The target was an RNase A-like domain-containing protein from Pseudomonas.

Target sequence, possibly one domain of the protein: MIEKHIGRTDAQLAQRLDAEPHIPAASTFPDRSTAELSAARALAANERRIEKFLAGKKEKTTIRHTFTQPVGTSLLNGRTDYLPASKVLLVLKKDQQKPMGYFLLTGFPEV

Starting nanobody, numbered sequentially along the chain: EVQLVESGGGVVQPGGSLRLSCVASRINFKPFPMAWYRQTPGNQRDWLATIYSFGVTNYADSVKGRFTVSRDNAKNTVYLQMNSLRPEDTALYYCRDLLRDYWGQGTLVTVSS

Predicted starting complex, target first:
């Protein structure tokens, strides 16, 4: 569910950590355009890993990509400062009915 | 500017075969998955087949066993081999770059006796 990681305010990030005290961070892309471009770049950079995933037995996989510039904002659990996030994490789930053979289960920026 | 150009469409009898080509200009297909779609008048574009840079493929149930997608990365070209063609395969056929969302102009395939 990538939507909960798009356009969130600082207050919303803090509220999420209050509601989910076990997660290590709450993060957001600034807008949908940044989220979509970041995801597309991450998928392209991981094409070989994705092909191996599609050919293998796992139902889900995680890919990561690091950008030269921040793609979002993160609040680490237990912290009050909001950090620029230059990494993106995507969780892929197989679905042979999709043109890609998978869909994005979730995705978010990471520090 | 990226352009995708399909070719190889034409008129063919039922049971016949055609090979479509899609060539990208001004950009490398690698590392991008490429797909084929088709469209009949008044309908949405239907996904047919996808091929990844290293040869992994995925097919819609409607074309499995009759259509084969392949690619030649050195030529920036994707192919669709269509066998055992039926009148219902008559459509405008498009290639698409799935990640960058580029579409070609299409090539018309007509299957008629």
């Amino acid at each position: 569910m990538i939507e909960k990681h798009i356009g969130r305010t600082d207050a919303q990030l803090a509220q999420r950590l209050d509601a989910e005290p076990h997660i290590p961070a709450a993060s957001t892309f600034p807008d949908r355009s940044t989220a979509e471009l970041s995801a597309a770049r991450a998928l392209a950079a991981n094409e070989r890993r994705i092909e191996k995933f599609l050919a293998g037995k796992k139902e889900k996989t995680t890919i990561r990509h690091t950008f030269t510039q921040p793609v979002g904002t993160s609040l680490l659990n237990g912290r009050t400062d909001y950090l620029p996030a230059s990494k993106v994490l995507l969780v892929l789930k197989k679905d042979q009915q999709k043109p890609m053979g998978y869909f994005l289960l979730t995705g978010f920026p990471e520090v | 500017e990226v352009q995708l150009v399909e070719s190889g469409g034409g008129v063919v009898q039922p049971g016949g075969s055609l090979r479509l080509s899609c060539v990208a200009s001004r950009i490398n297909f690698k590392p991008f998955p490429m797909a084929w779609y088709r469209q009949t008048p008044g309908n949405q574009r239907d996904w047919l087949a996808t091929i990844y840079s290293f040869g992994v493929t995925n097919y819609a149930d409607s074309v499995k066993g009759r259509f084969t997608v392949s690619r030649d990365n050195a030529k920036n070209t994707v192919y669709l081999q269509m066998n055992s063609l039926r009148p219902e395969d008559t459509a405008l056929y498009y290639c698409r770059d799935l990640l960058r969302d580029y579409w070609g102009q299409g090539t018309l395939v007509t299957v008629s006796s």

All structures and effects on binding described here were computed, and none is an experimental result.

The first step, P31Y+T50V+S53G, was predicted to impair binding and was dropped. In CDR1, Y31 lay against target A40, R41 and A44, whereas the proline had touched E47. In CDR2, V50 lacked the hydroxyl with which threonine had hydrogen-bonded to the backbone of target P99, and G53 bonded to target E47 instead of E51. The nanobody moved, and its Y52 left target E51 and L54, a loss that new CDR1 contacts apparently did not offset.

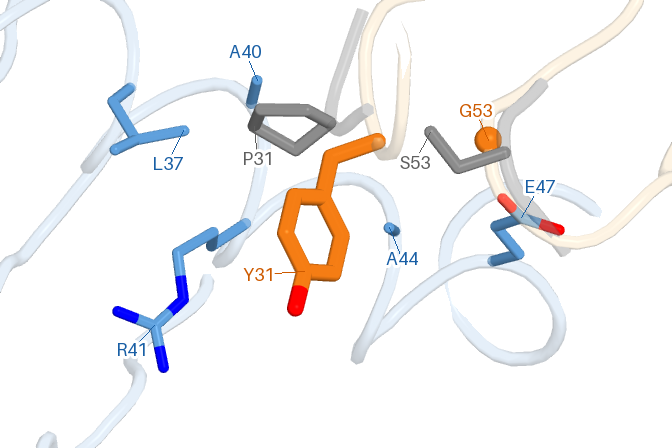
P31Y and S53G near target A40, R41, A44 and E47, with the old binder overlaid on the new pose (old side chains gray, new ones orange, target residues blue). Each close-up shows one of several predicted models, with close polar atoms joined by dashes; a bond that most other predictions lack is treated as absent in the text.

F32S+N58T+L99D was predicted to bind far more weakly, and the model could not place it reliably. Binder F32 had covered target A44, N58 had bonded to the backbone of target Q96 and K98, and L99 in CDR3 had rested against target L43, A44 and M100. An aspartate probably suited that nonpolar patch poorly, although any of the edits could have contributed.

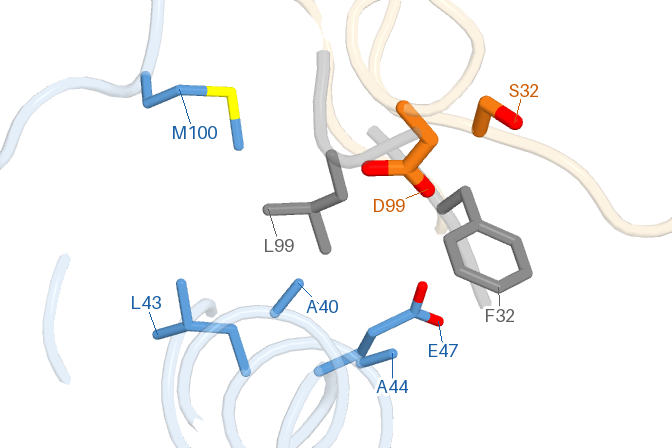
L99D and F32S near target L43, A44 and M100.

F32Y+P33V, both in CDR1, was predicted to improve binding and became the best design so far. Y32 kept the contact with target A44 and extended to E47, while V33 settled against target M100, which the proline had only grazed. This added coverage may have outweighed binder Y52 losing touch with E47.

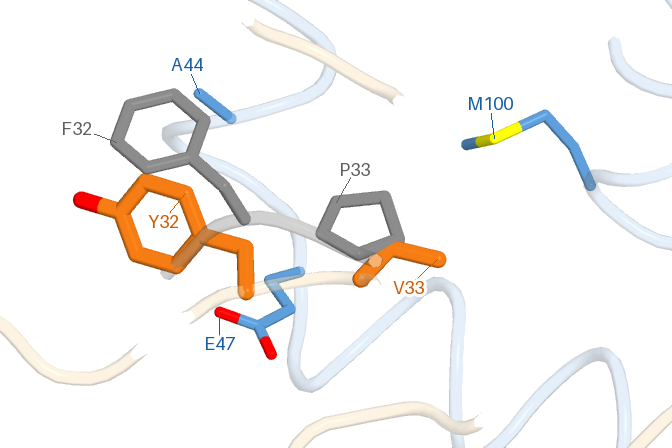
F32Y and P33V with target A44, E47 and M100.

Y32F+F54R left predicted binding essentially unchanged and was not adopted. F32 touched target E47 but no longer A44. In CDR2, R54 preserved the phenylalanine's contacts with target R48 and E51, including the backbone hydrogen bond, though it brought a positive charge near R48. Neither ring at binder position 54 nor hydroxyl at 32 appeared essential in this setting.

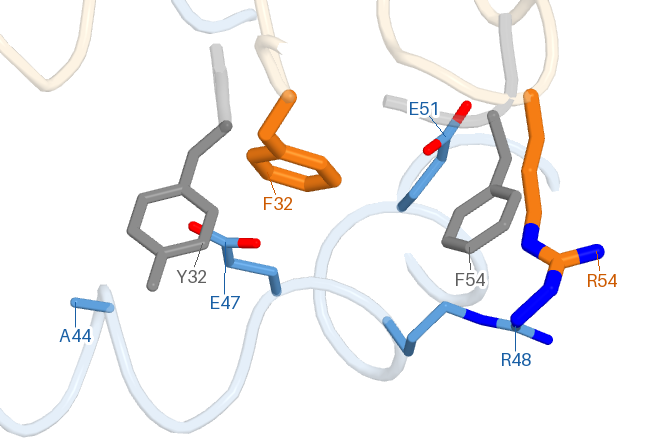
F54R and Y32F with target A44, E47, R48 and E51.

The design carrying N28T+S53G+F54G was superior by the score and was carried forward. Binder position 28 had no lasting target contact before or after. G53 gave up the serine's hydrogen bonds to target E47 and E51, while G54 retained the backbone bond to E51. Binder Y32 left target A44, lay against R48 and E51, and hydrogen-bonded to E51. Trimming CDR2 plausibly let the tyrosine occupy the surface vacated by F54.

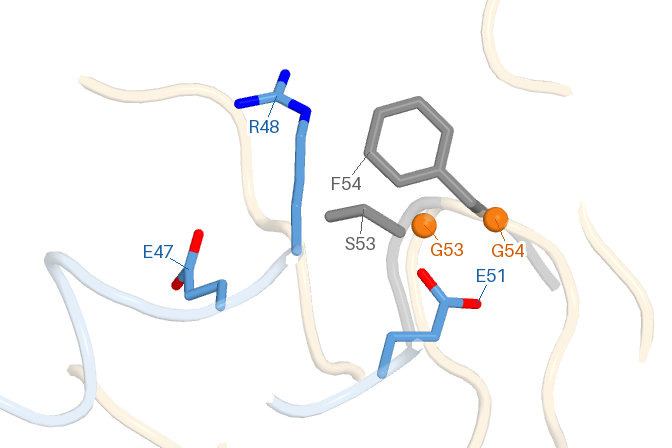
F54G and S53G beside target E47, R48 and E51.

T50I+Y52M was predicted to impair binding severely, leaving no dependable pose. Binder Y52 had rested against I50, E51 and L54 on the target helix and against M100 in the target loop, whose backbone it also hydrogen-bonded. Binder T50 had bonded to the neighbouring P99 backbone. Neither new side chain could donate such a bond, which probably loosened the hold on that loop.

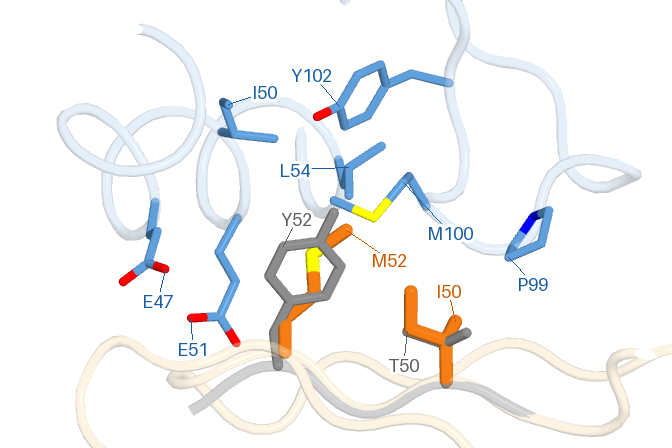
Y52M and T50I near target I50, E51, L54, P99 and M100, with the variant overlaid on the earlier pose.

With V56Y+L99T, the nanobody was predicted to bind more tightly, and this became the best design so far. Y56 in CDR2 kept the valine's contacts with target E51, and its larger ring reached L54 and A55. T99 in CDR3 surrendered target L43 and M100 but stayed against A44 and E47 and added a hydrogen bond to E47. Binder V33 moved from M100 to E47. Either the broader nonpolar contact or the new polar one could have supplied the gain.

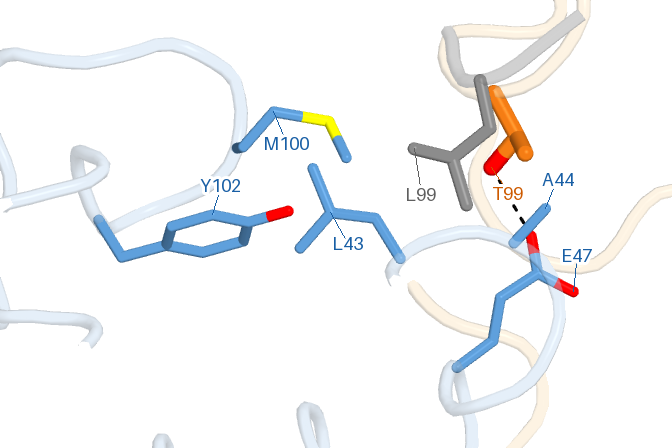
L99T with target L43, A44, E47 and M100.

Y52A+G55R+R100Y was far inferior by the score and yielded no credible complex. Alanine removed the binder's ring from target I50, E51 and L54, along with its bond to the M100 backbone. R100Y eliminated a salt bridge between CDR3 and target E47, and G55R added bulk where the binder backbone had bonded to target E51.

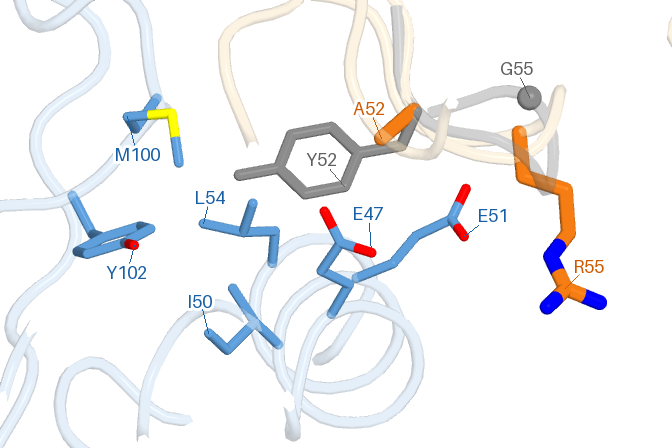
Y52A and G55R near target I50, E51, L54 and M100, with the variant overlaid on the earlier pose.

A large loss of binding was predicted for Y32R+N58D. Despite its complementary charge, R32 scarcely reached target E47 and replaced none of the tyrosine's contacts with R48 and E51. D58 lost the bonds to the backbone of target Q96 and K98, perhaps because aspartate cannot donate to carbonyl oxygens as asparagine can. The nanobody changed position, and the salt bridge from its R100 broke.

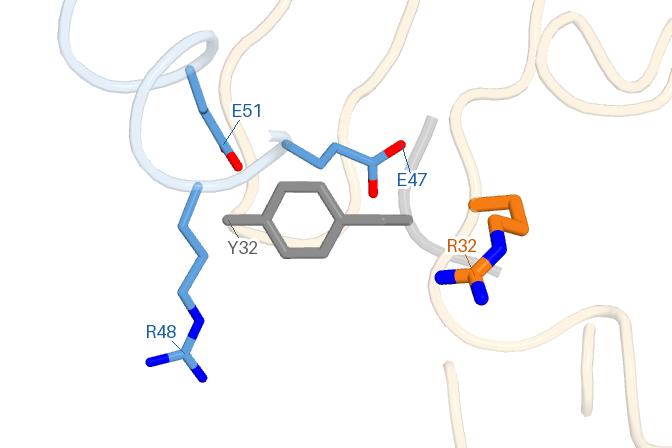
Y32R beside target E47, R48 and E51.

Y32Q+G53H+G55R was predicted to bind more weakly. Q32 offered a backbone hydrogen bond to target E47 in place of the ring's broad contact. H53 remained marginal to the interface, and R55 merely kept the glycine's backbone bond to target E51. The loss of the tyrosine and of binder R100's salt bridge seemed the likeliest causes.

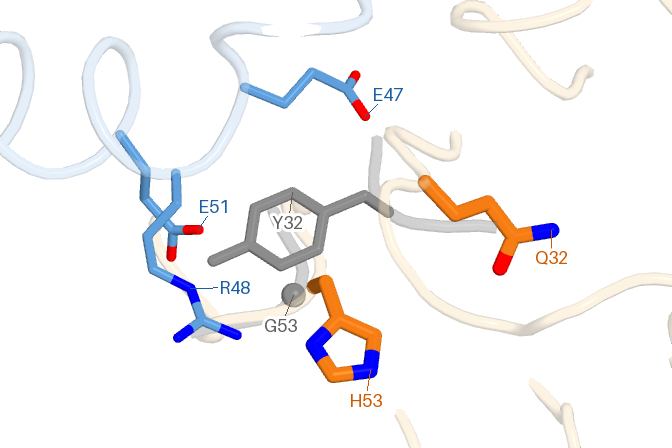
Y32Q and G53H near target E47, R48 and E51.

G53I+Y56T proved far inferior by the score. T56 added a hydrogen bond to target E51 and still touched L54, but fell short of A55. I53 hardly met the target, yet binder Y32 lost its hold on R48 and E51. A branched side chain at binder position 53 may have crowded the tyrosine out, although the two edits were not separated.

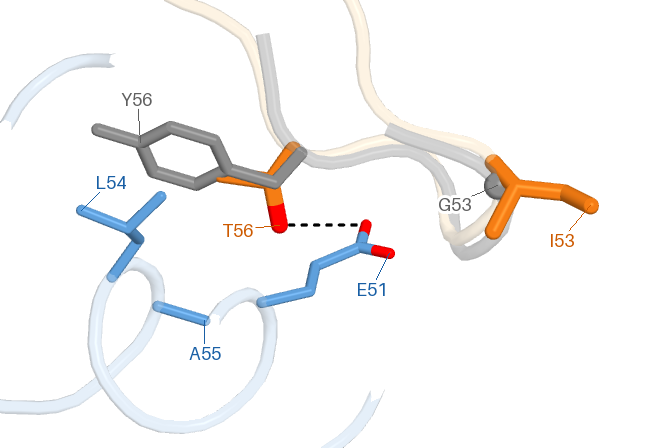
Y56T and G53I with target E51, L54 and A55.

Y32P+Y56V+T99I was predicted to impair binding. P32 made no persistent contact, V56 touched only target E51, and I99 exchanged target A44 and E47 for M100. Binder R100 also lost its salt bridge. Without the two rings and the threonine hydroxyl, the nanobody covered less of the target helix, which probably explained the decline.

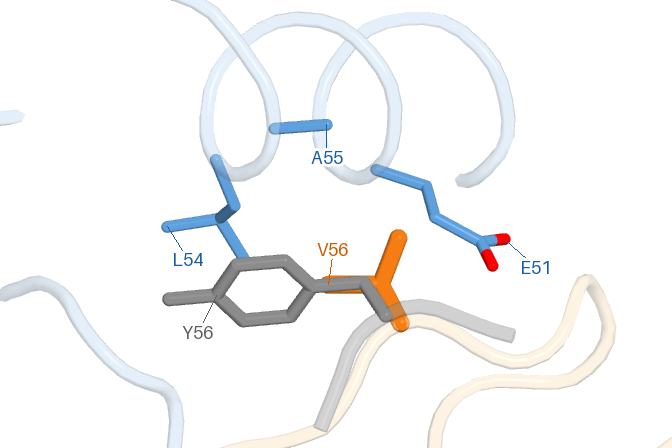
Y56V with target E51, L54 and A55.

For T50V+Y52D+G53Q, all in CDR2, predicted binding was much weaker and the placement uncertain. Valine could not maintain the bond to the backbone of target P99, and aspartate replaced a ring that had lain against target I50 and L54 with a charge likely to be repelled by E51. T50V had allowed a defined complex earlier, so Y52D was the stronger suspect, with G53Q not excluded.

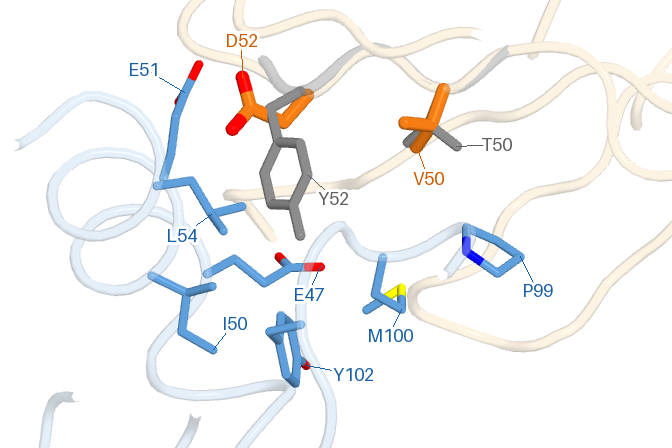
Y52D and T50V near target I50, E51, L54, P99 and M100, with the variant overlaid on the earlier pose.

The T50P+G53N variant was inferior by the score. Binder P50 still touched target P99 but could not bond to its backbone, and N53 only brushed target E51. Framework residue W47 gained contacts with target Q97 and K98, while binder Y52 lost target I50 and binder L98 lost P99. Contact with this loop apparently did not substitute for the threonine's hydrogen bond.

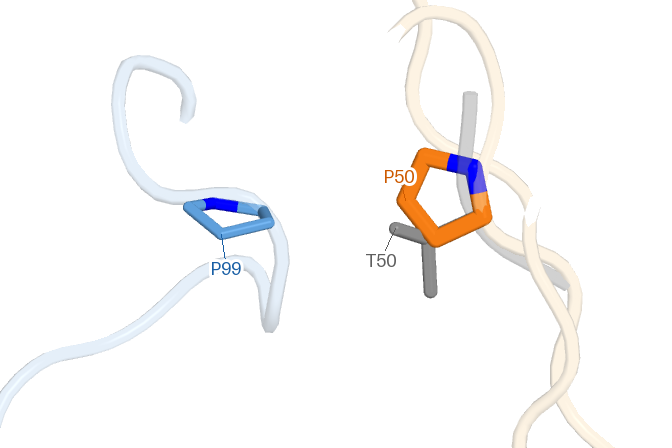
T50P next to target P99.

Y52I+L98T was predicted to impair binding drastically, and no reliable pose emerged. Isoleucine, though hydrophobic, lacked the tyrosine's reach and its hydroxyl for the target M100 backbone. In CDR3, a smaller, polar residue replaced the leucine that had covered target P99 and M100, so both edits probably weakened the grip on the same loop.

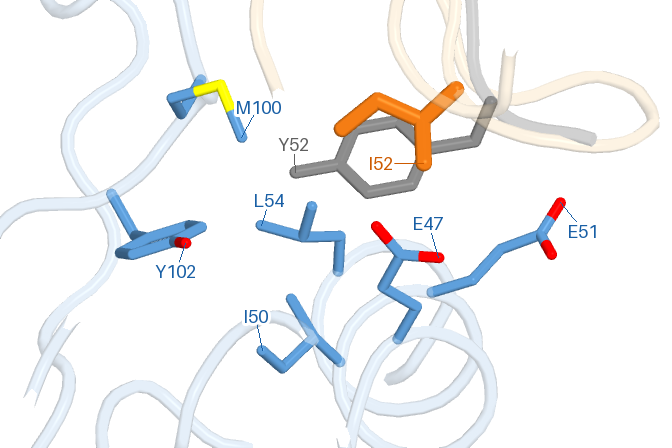
Y52I near target I50, E51, L54 and M100.

Weaker binding was predicted for Y32F+G54R+T99L. F32 kept only target E47, losing R48 and E51, and R54 again placed a positive charge near target R48. L99 regained target L43 but gave up the hydrogen bond to E47. Y32F had been tolerated alongside R54 before, but the tyrosine had since acquired a bond to E51 and presumably had more to lose.

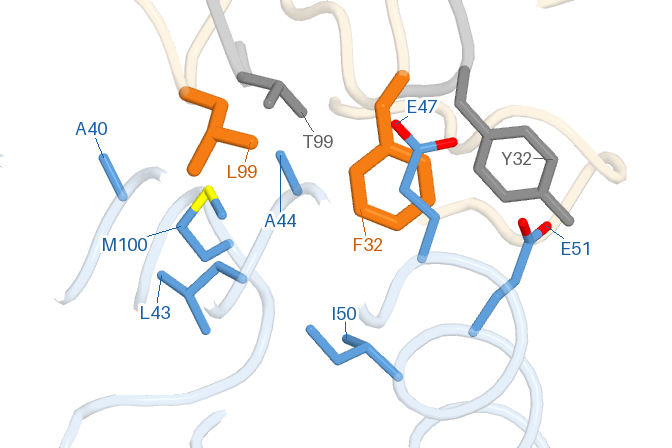
T99L and Y32F with target L43, A44, E47 and E51.

Y32E+T50M+Y52K was predicted to bind far more weakly and could not be positioned with confidence. Glutamate replaced the binder ring that had lain beside the acidic target residues E47 and E51, lysine replaced the ring against target I50 and L54, and methionine removed the hydroxyl that had bonded to the target P99 backbone. Poor charge matching and lost surface contact probably both contributed.

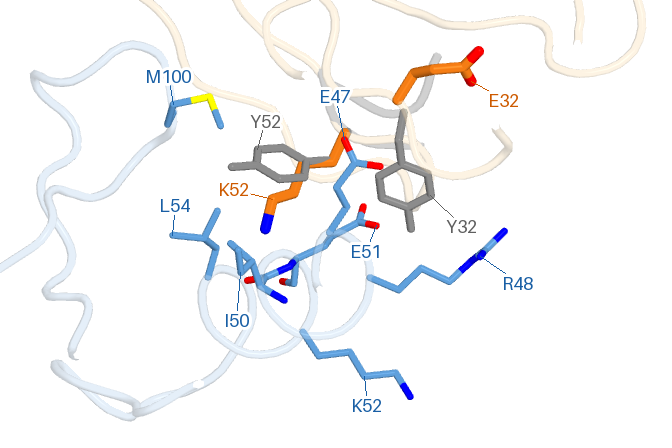
Y52K and Y32E near target E47, R48, I50, E51 and L54, with the variant overlaid on the earlier pose.

The best design overall carried N28T+F32Y+P33V+S53G+F54G+V56Y+L99T. It was predicted to bind far more tightly than the starting nanobody, with a confidently modelled interface.

Final sequence: EVQLVESGGGVVQPGGSLRLSCVASRITFKPYVMAWYRQTPGNQRDWLATIYGGGYTNYADSVKGRFTVSRDNAKNTVYLQMNSLRPEDTALYYCRDLTRDYWGQGTLVTVSS

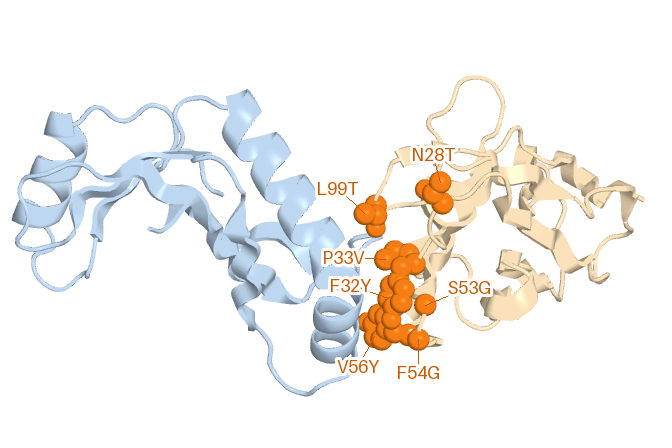
The final complex, with the target pale blue, the binder pale orange and side chains that differ from the start as orange spheres.

The predictions favored a binder that held both the target helix from A44 to A55 and the target loop from Q96 to M100. Binder Y52 joined the two, and every variant replacing it lacked a reliable pose, although other edits always accompanied it. Along the helix, the favored arrangement had tyrosines at binder positions 32 and 56, with glycines at 53 to 55 that seemed to leave room for Y32. Target E51 accepted hydrogen bonds from Y32 and from the binder backbone at 54 to 56, while target E47 was met by the binder's nonpolar V33, the hydroxyl of T99 and the positive charge of R100.

At the target loop, the predictions favored hydrogen-bond donors for the exposed backbone, namely binder T50, Y52 and N58, and nonpolar cover for P99 from binder W47 and L98. Because edits came in groups, the individual contributions remained inferences. On that basis, the changes to avoid were removing the tyrosines or those donors, adding bulk at binder position 53, and introducing acidic residues near target E47, E51 or the loop backbone.